# Fitting a nanobody to an oily, acidic site on GreAB

How do you cover a greasy patch of protein when carboxylates lie right beside it? Burying hydrocarbon is favorable, but taking water away from a charge is costly unless a partner replaces it. That is the problem posed by this site on transcription elongation factor GreAB from Betaproteobacteria.

The target sequence: MNTTLSNTERMLTEIDYFRLSKLDKLSYPIELEDGLDAAEVVDSAEIPDDVVTMNSLFVIADDTTGHRTQLRLCYPGNAAPAQGNISVLSPAGASMLGLRCGAIASWRSLQGEVRFARIVELLFQPEAAGDYSL

The starting nanobody: QVQLQESGGGLVQPGGSLRLSCAASGFIERIILIRWYRQAPGEEREFVAFIFINFPVTNYADSVKGRFTISRDNGKNTLYLQMNSLKPEDTAVYFCVALLETFQESWGQGTQVTVSS

The two are predicted to dock like this:
Amino acid sequence: MNTTLSNTERMLTEIDYFRLSKLDKLSYPIELEDGLDAAEVVDSAEIPDDVVTMNSLFVIADDTTGHRTQLRLCYPGNAAPAQGNISVLSPAGASMLGLRCGAIASWRSLQGEVRFARIVELLFQPEAAGDYSL
Amino acid sequence: QVQLQESGGGLVQPGGSLRLSCAASGFIERIILIRWYRQAPGEEREFVAFIFINFPVTNYADSVKGRFTISRDNGKNTLYLQMNSLKPEDTAVYFCVALLETFQESWGQGTQVTVSS
Repeated sequence: MNTTLSNTERMLTEIDYFRLSKLDKLSYPIELEDGLDAAEVVDSAEIPDDVVTMNSLFVIADDTTGHRTQLRLCYPGNAAPAQGNISVLSPAGASMLGLRCGAIASWRSLQGEVRFARIVELLFQPEAAGDYSL
Repeated sequence: QVQLQESGGGLVQPGGSLRLSCAASGFIERIILIRWYRQAPGEEREFVAFIFINFPVTNYADSVKGRFTISRDNGKNTLYLQMNSLKPEDTAVYFCVALLETFQESWGQGTQVTVSS
């Protein structure tokens, strides 16, 4: 057994943690509840540049097909799924929050099927660009 | 709108302890969390610790975990940084910093901590 325990290591910035805590908790999918309970909350200046934070632009690979998709993780008011802007309140979006490149997200689809995707690449992270207020 | 005043700094021998205070005044109900940063001469500012006001969440830099404790006085608008097992590399000016609901920061003026024999 590794000395470093991780059940899907997640990190959130203190700002993202606060903003998410202000959302209506009745709207949380189980993936968000689990992710927030498990996450390490760190200072925005200390978050690694390969972690999916709010408003990050990143690439996933579908675990079944290998098909790559570019996504932006966003707060609900900015969601536009057809354009790849997925809400953090969606099961998929919630499952990806706080994961590093190489990690596998899992979530339950609308049809009840468990889906998997690997975080392949971070294209833009607001914190790495010095923007902590998006 | 929020003003911070640090106190409690000073000269201490290695292995000693200090307790820093950060007194907040003004529109303190707008504070999300309080941070401690430190800055040694010629160095960039370094994160030390934070505490949320309304959530039971704290965090510490790896360099201070197990030695420093951030806490808060529920009866007053004062936050503390208890610094134990001090080392020469802890020598710095320590700043408390309030993060406001607007995500703007309000900085104190700093208090000097010097650890030397």

Numbering runs sequentially along each chain and follows no antibody scheme. On the target, a helix presents E14, I15, Y17, F18, R19 and S21, while a strand carrying E40, V41 and V42 leads on to D43 and E46.

Every structure and every shift in binding here is computed, not measured. Each variant is made from, and compared with, the best design so far, which we call the reference.

## The CDR2 rings

We begin in CDR2 with F to Y at position 50 and F to W at position 55. Predicted affinity is lower. In the reference, F50 lies against the target's E14 and V41 through D43, while F55 covers its Y17, F18 and S21. Both changes add bulk and a polar group, but the variant cannot be placed reliably, and we cannot blame either alone.

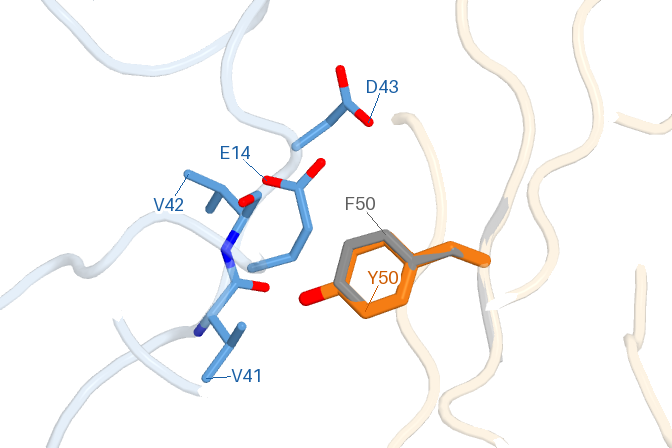
F to Y at position 50, laid onto the reference pose, with the old side chain gray, the new one orange, and target E14, V41, V42 and D43 blue. In every panel, a dashed line is a polar contact in that particular model; the discussion ignores those that don't recur across predictions.

Take F to V at position 52, also in CDR2. The predicted effect is negative. The ring rests on E14, Y17 and F18 of the target helix. Valine's placement is uncertain, but so short a side chain probably cannot span that surface. The starting design remains our reference.

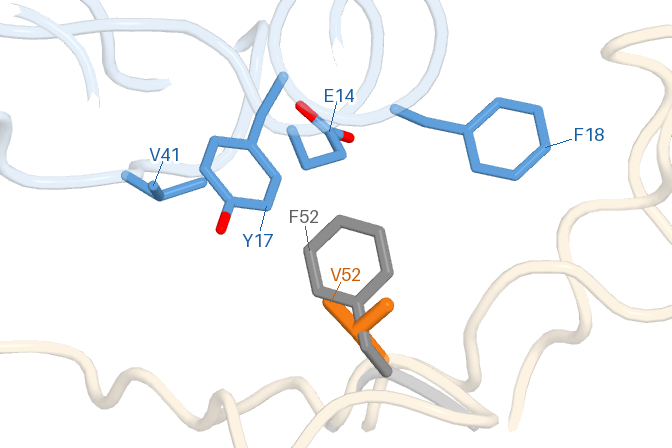
F to V at position 52, overlaid on the reference pose beside target E14, Y17 and F18.

## Around the target's E14 and F18

Now pair R to K at position 35, in CDR1, with L to I at position 99, in CDR3. This variant is expected to be a stronger binder, and both changes carry forward. Lysine keeps arginine's salt bridges to target E14 and D43 and also nestles against those residues. Position 99 goes from grazing target E14 and I15 to grazing only I15. The slimmer cation may fit better, though the changes are not tested separately.

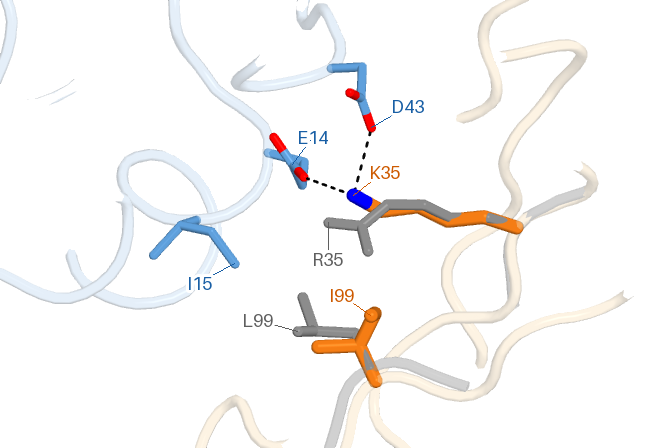
R to K at position 35 and L to I at position 99, with target E14, I15 and D43.

With I to Y at position 32, in CDR1, and F to Y at position 52, predicted affinity is much lower. Both original side chains meet target F18, with F52 also reaching E14 and Y17. Tyrosines might crowd this face of the helix, but no dependable structure emerges to show it.

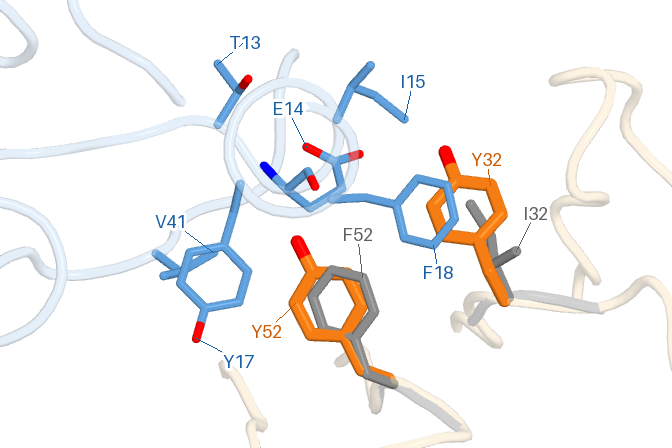
I to Y at position 32 and F to Y at position 52, on the reference pose near target E14, Y17 and F18.

Next come I to V at position 32 and K to R at position 35. The predicted effect is strongly negative. Valine shortens the side chain that touches target F18, and arginine replaces the lysine fitted against E14 and D43. The new geometry is unresolved, and either change could be responsible.

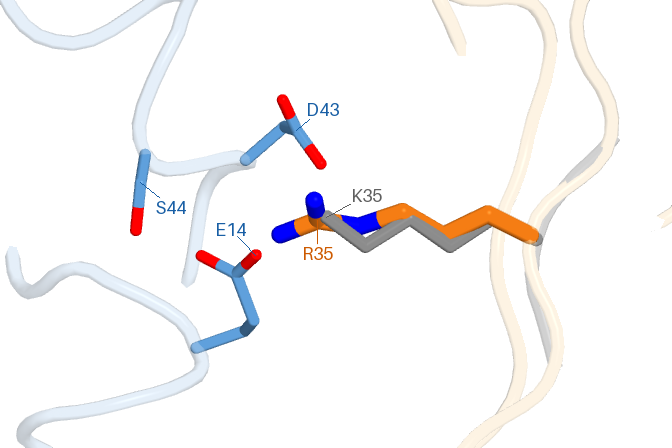
K to R at position 35, set on the reference pose with target E14, D43 and S44.

Changing L to I at position 33, in CDR1, is expected to enhance affinity, and this becomes the reference. Either isomer leans on target E14, so the contacts do not explain the gain. Branching closer to the backbone may subtly alter the local fit.

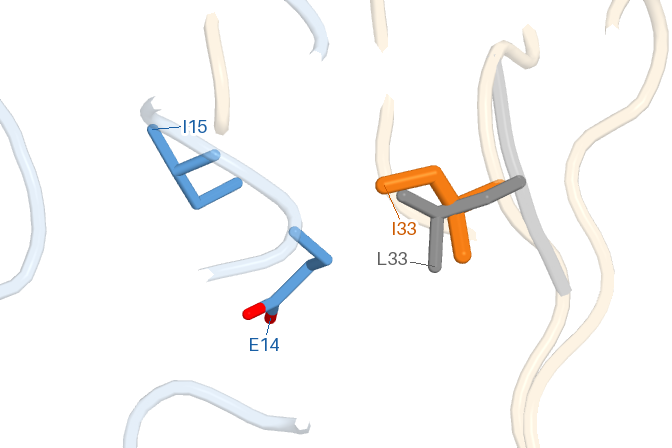
L to I at position 33, beside target E14 and I15.

What about K to H at position 35? Predicted affinity is far lower. Lysine pairs with the target's E14 and D43, whereas histidine is shorter and mostly uncharged at neutral pH. We have no trustworthy arrangement for this variant, but leaving those acids without a partner is a plausible cost.

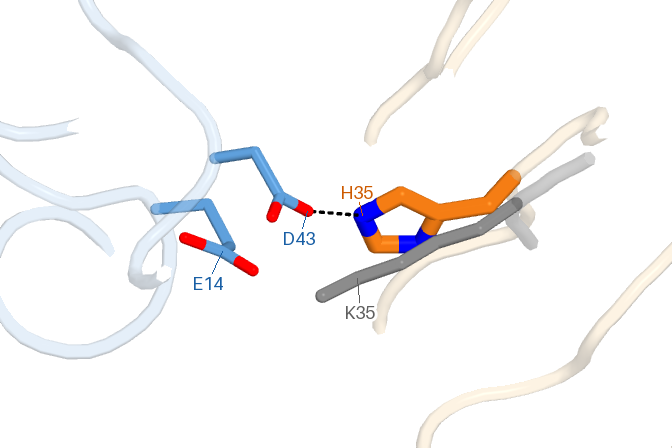
K to H at position 35, with target E14 and D43.

Combining K to R at position 35 with F to L at position 103, in CDR3, is expected to give a much weaker binder. The reference's F103 spreads over target I15, F18 and R19; where leucine would settle is unclear. Restoring arginine opposite E14 and D43 again accompanies a large loss, which casts suspicion on it without isolating it.

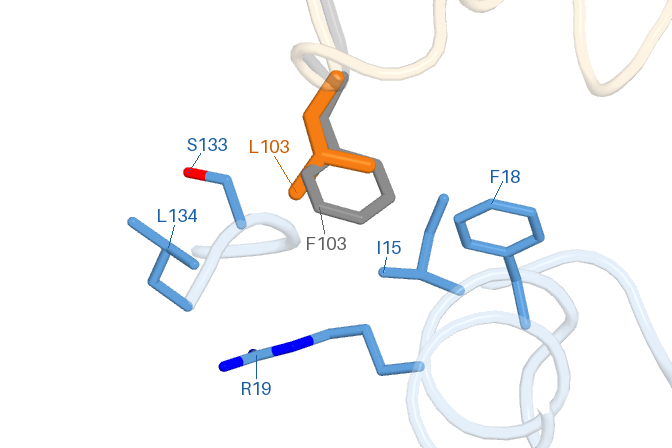
F to L at position 103, superimposed on the reference pose near target I15, F18, R19 and S133.

## The helix face and the neighboring strand

For F to L at position 55, in CDR2, the predicted effect is positive, and we keep the leucine. In the current reference, the ring touches target F18 and S21; leucine touches these and Y17 too. Elsewhere, the binder's K65 gains a salt bridge to target E40. The benefit may therefore reflect a small resettling of the interface as well as local fit.

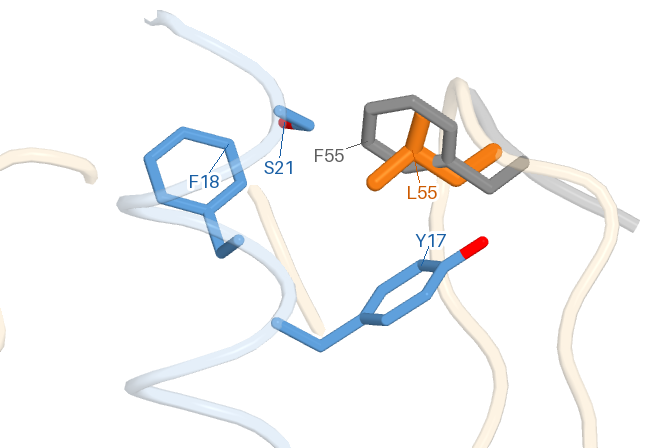
F to L at position 55, against target Y17, F18 and S21.

Changing I to R at position 32 is expected to reduce affinity sharply. Arginine still lies against target F18, as isoleucine does. But the binder's L55 loses target S21, K65 loses its bridge to E40, and F103 loses the contact it has by now with S133. A long, charged side chain in this nonpolar spot seems to disturb the fit well beyond its neighbors.

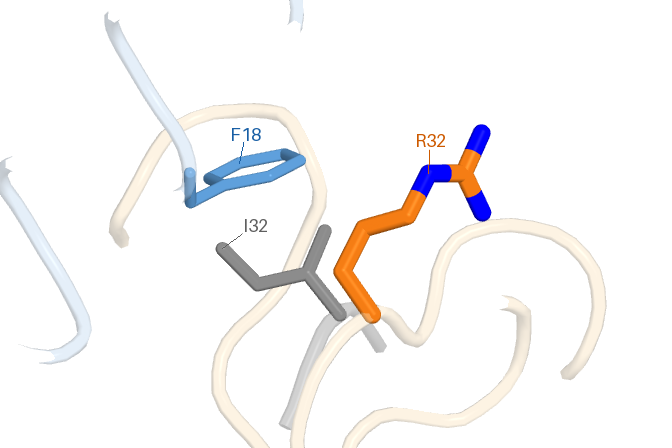
I to R at position 32, next to target F18.

Consider N to D at position 59, in CDR2. Predicted affinity is much lower. Asparagine hydrogen-bonds to the backbone of target V41. Aspartate has nearly the same shape, but gives up that bond and puts a negative charge near target E40, so repulsion is a likely cause. The binder's F103 also loses touch with target S133.

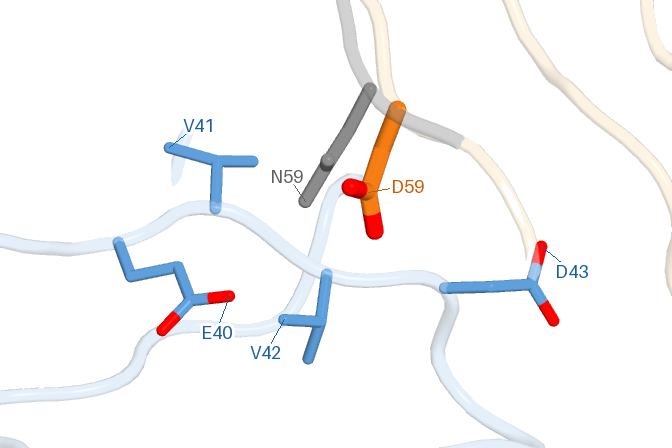
N to D at position 59, alongside target E40, V41, V42 and D43.

The variant with F to W at position 52 is expected to be a far weaker binder. Phenylalanine's seat on target E14, Y17 and F18 gives way to no well-defined binding mode. Since the smaller valine also loses ground, we can infer that this spot selects for shape as well as oiliness.

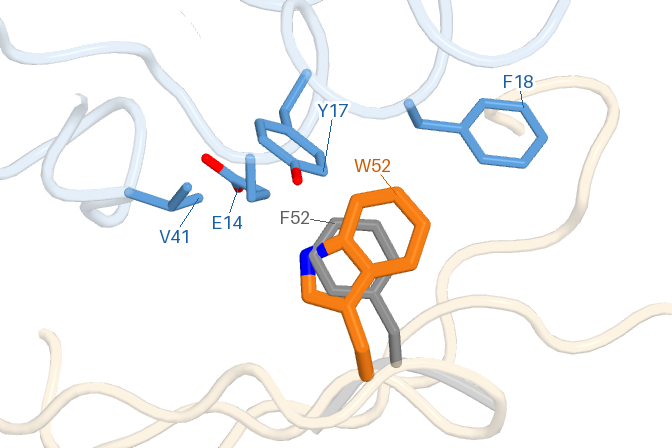
F to W at position 52, among target E14, Y17, F18 and V41.

## From the CDR3 contacts across to CDR2

Put L to R at position 55 together with F to L at position 103, and the predicted effect is negative. Position 55 trades its packing on target Y17, F18 and S21 for a positive charge near the target's K25. L103 retains target I15, F18 and R19, but not S133. Meanwhile, target E40 gains a hydrogen bond from the binder's N59 and loses its bridge to K65. Repulsion may contribute, though we cannot separate the changes.

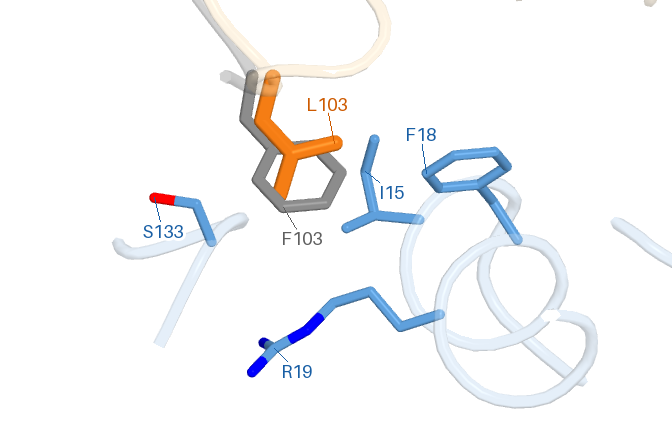
F to L at position 103, with target I15, F18, R19 and S133.

Now take I to S at position 32, F to D at position 50 and F to I at position 103. Together they are expected to reduce affinity greatly, and the complex cannot be modelled with confidence. Serine offers target F18 less hydrocarbon, aspartate brings an acid where a ring meets E14 and D43, and isoleucine replaces the ring over I15, F18 and R19. Any of these could matter.

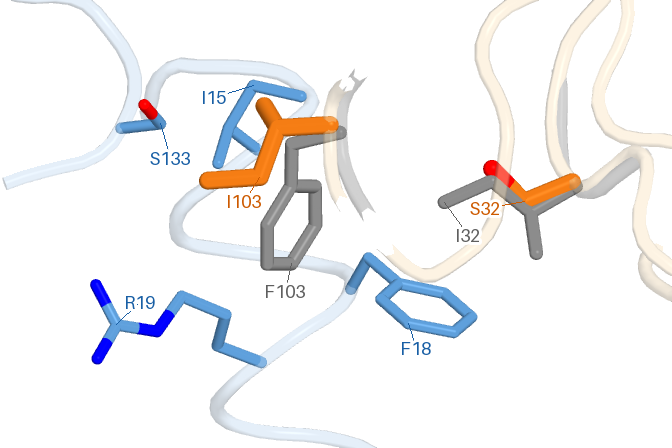
I to S at position 32 and F to I at position 103, on the reference pose with target I15, F18, R19 and S133.

Another variant combines N to R at position 59, I to L at position 99 and F to I at position 103. Predicted affinity is higher, and all three enter the reference. R59 exchanges the backbone hydrogen bond to target V41 for salt bridges with E40 and E46, and rests against V42. L99 makes fuller contact with target I15.

There are losses too: I103 keeps target I15 and S133 but leaves F18 and R19, while the binder's L55 and K65 part from S21 and E40, respectively. The new charge pairing is an attractive explanation, given aspartate's result at position 59, but the credit belongs to the set.

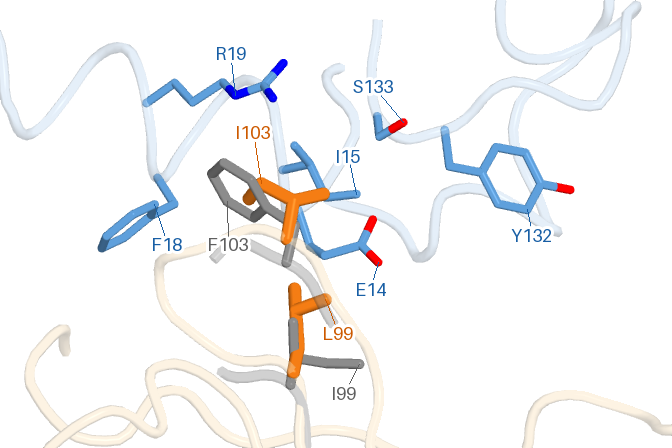
I to L at position 99 and F to I at position 103, near target I15, F18, R19 and S133.

For F to K at position 50, F to H at position 52 and I to M at position 103, the predicted effect is strongly negative. The rings covering target E14, Y17, F18 and the strand become polar side chains, and a more flexible one replaces the isoleucine at I15 and S133. Lost nonpolar packing is a reasonable guess, although the variant's own contacts remain undetermined.

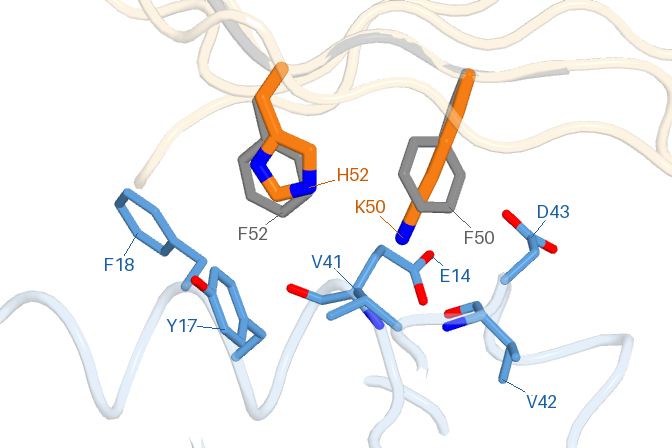
F to K at position 50 and F to H at position 52, on the reference pose with target E14, Y17, F18 and V41 through D43.

With F to I at position 52 and V to L at position 57, both in CDR2, we expect a much weaker binder. L57 preserves valine's contacts with target Y17 and V41, but I52 only brushes E14, Y17 and F18. That loosening echoes the valine result at position 52, though a cost from L57 cannot be excluded.

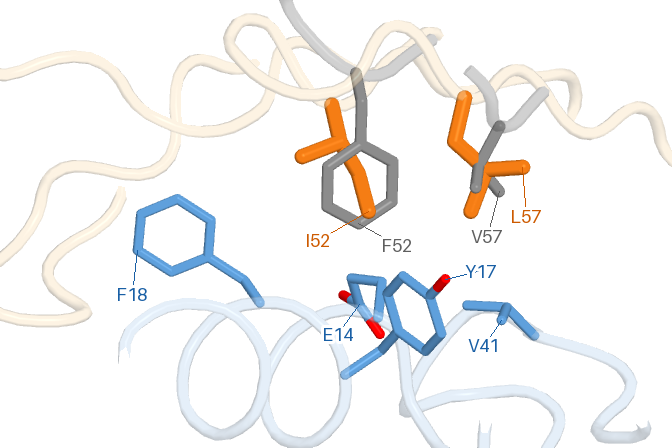
F to I at position 52 and V to L at position 57, facing target E14, Y17, F18 and V41.

## The whole interface

The best design overall carries I33, K35, L55, R59 and I103, with position 99 back at its original leucine. Its predicted affinity is far higher than the starting nanobody's, and its interface is modelled with confidence.

Its sequence: QVQLQESGGGLVQPGGSLRLSCAASGFIERIIIIKWYRQAPGEEREFVAFIFINLPVTRYADSVKGRFTISRDNGKNTLYLQMNSLKPEDTAVYFCVALLETIQESWGQGTQVTVSS

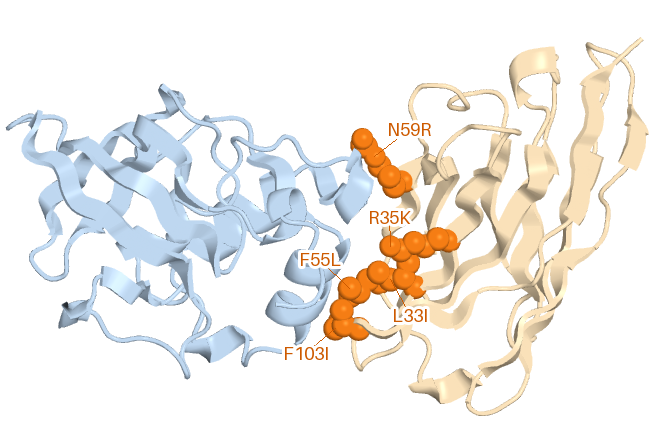
The final complex, with the target pale blue, the binder pale orange, and side chains that differ from the start as orange spheres.

So what does this target want? The predictions favor positive charges facing its acids: lysine at binder position 35 for E14 and D43, and, on the evidence of a combined change, arginine at 59 for E40 and E46. The binder's framework adds a hydrogen bond from Y37 to target D43 and packing from F47 on D43 and E46, although neither position is varied.

Around those charges, the predictions favor closely fitted nonpolar side chains. They support phenylalanine at 52 against the helix, isoleucine at 32 and 33, and leucine at 55. The case for F50 and V57 is less direct, since they change only alongside other positions. Likewise, L99 and I103 cover target I15 in the best design without being tested alone.

The predictions argue against an acid at 59, histidine at 35, arginine at 32, and either shrinking or enlarging the side chain at 52. More tentatively, they disfavor arginine at 35 or 55 and any charge at 50. Even on this acidic surface, a positive charge appears to help only where it both fits and reaches a partner.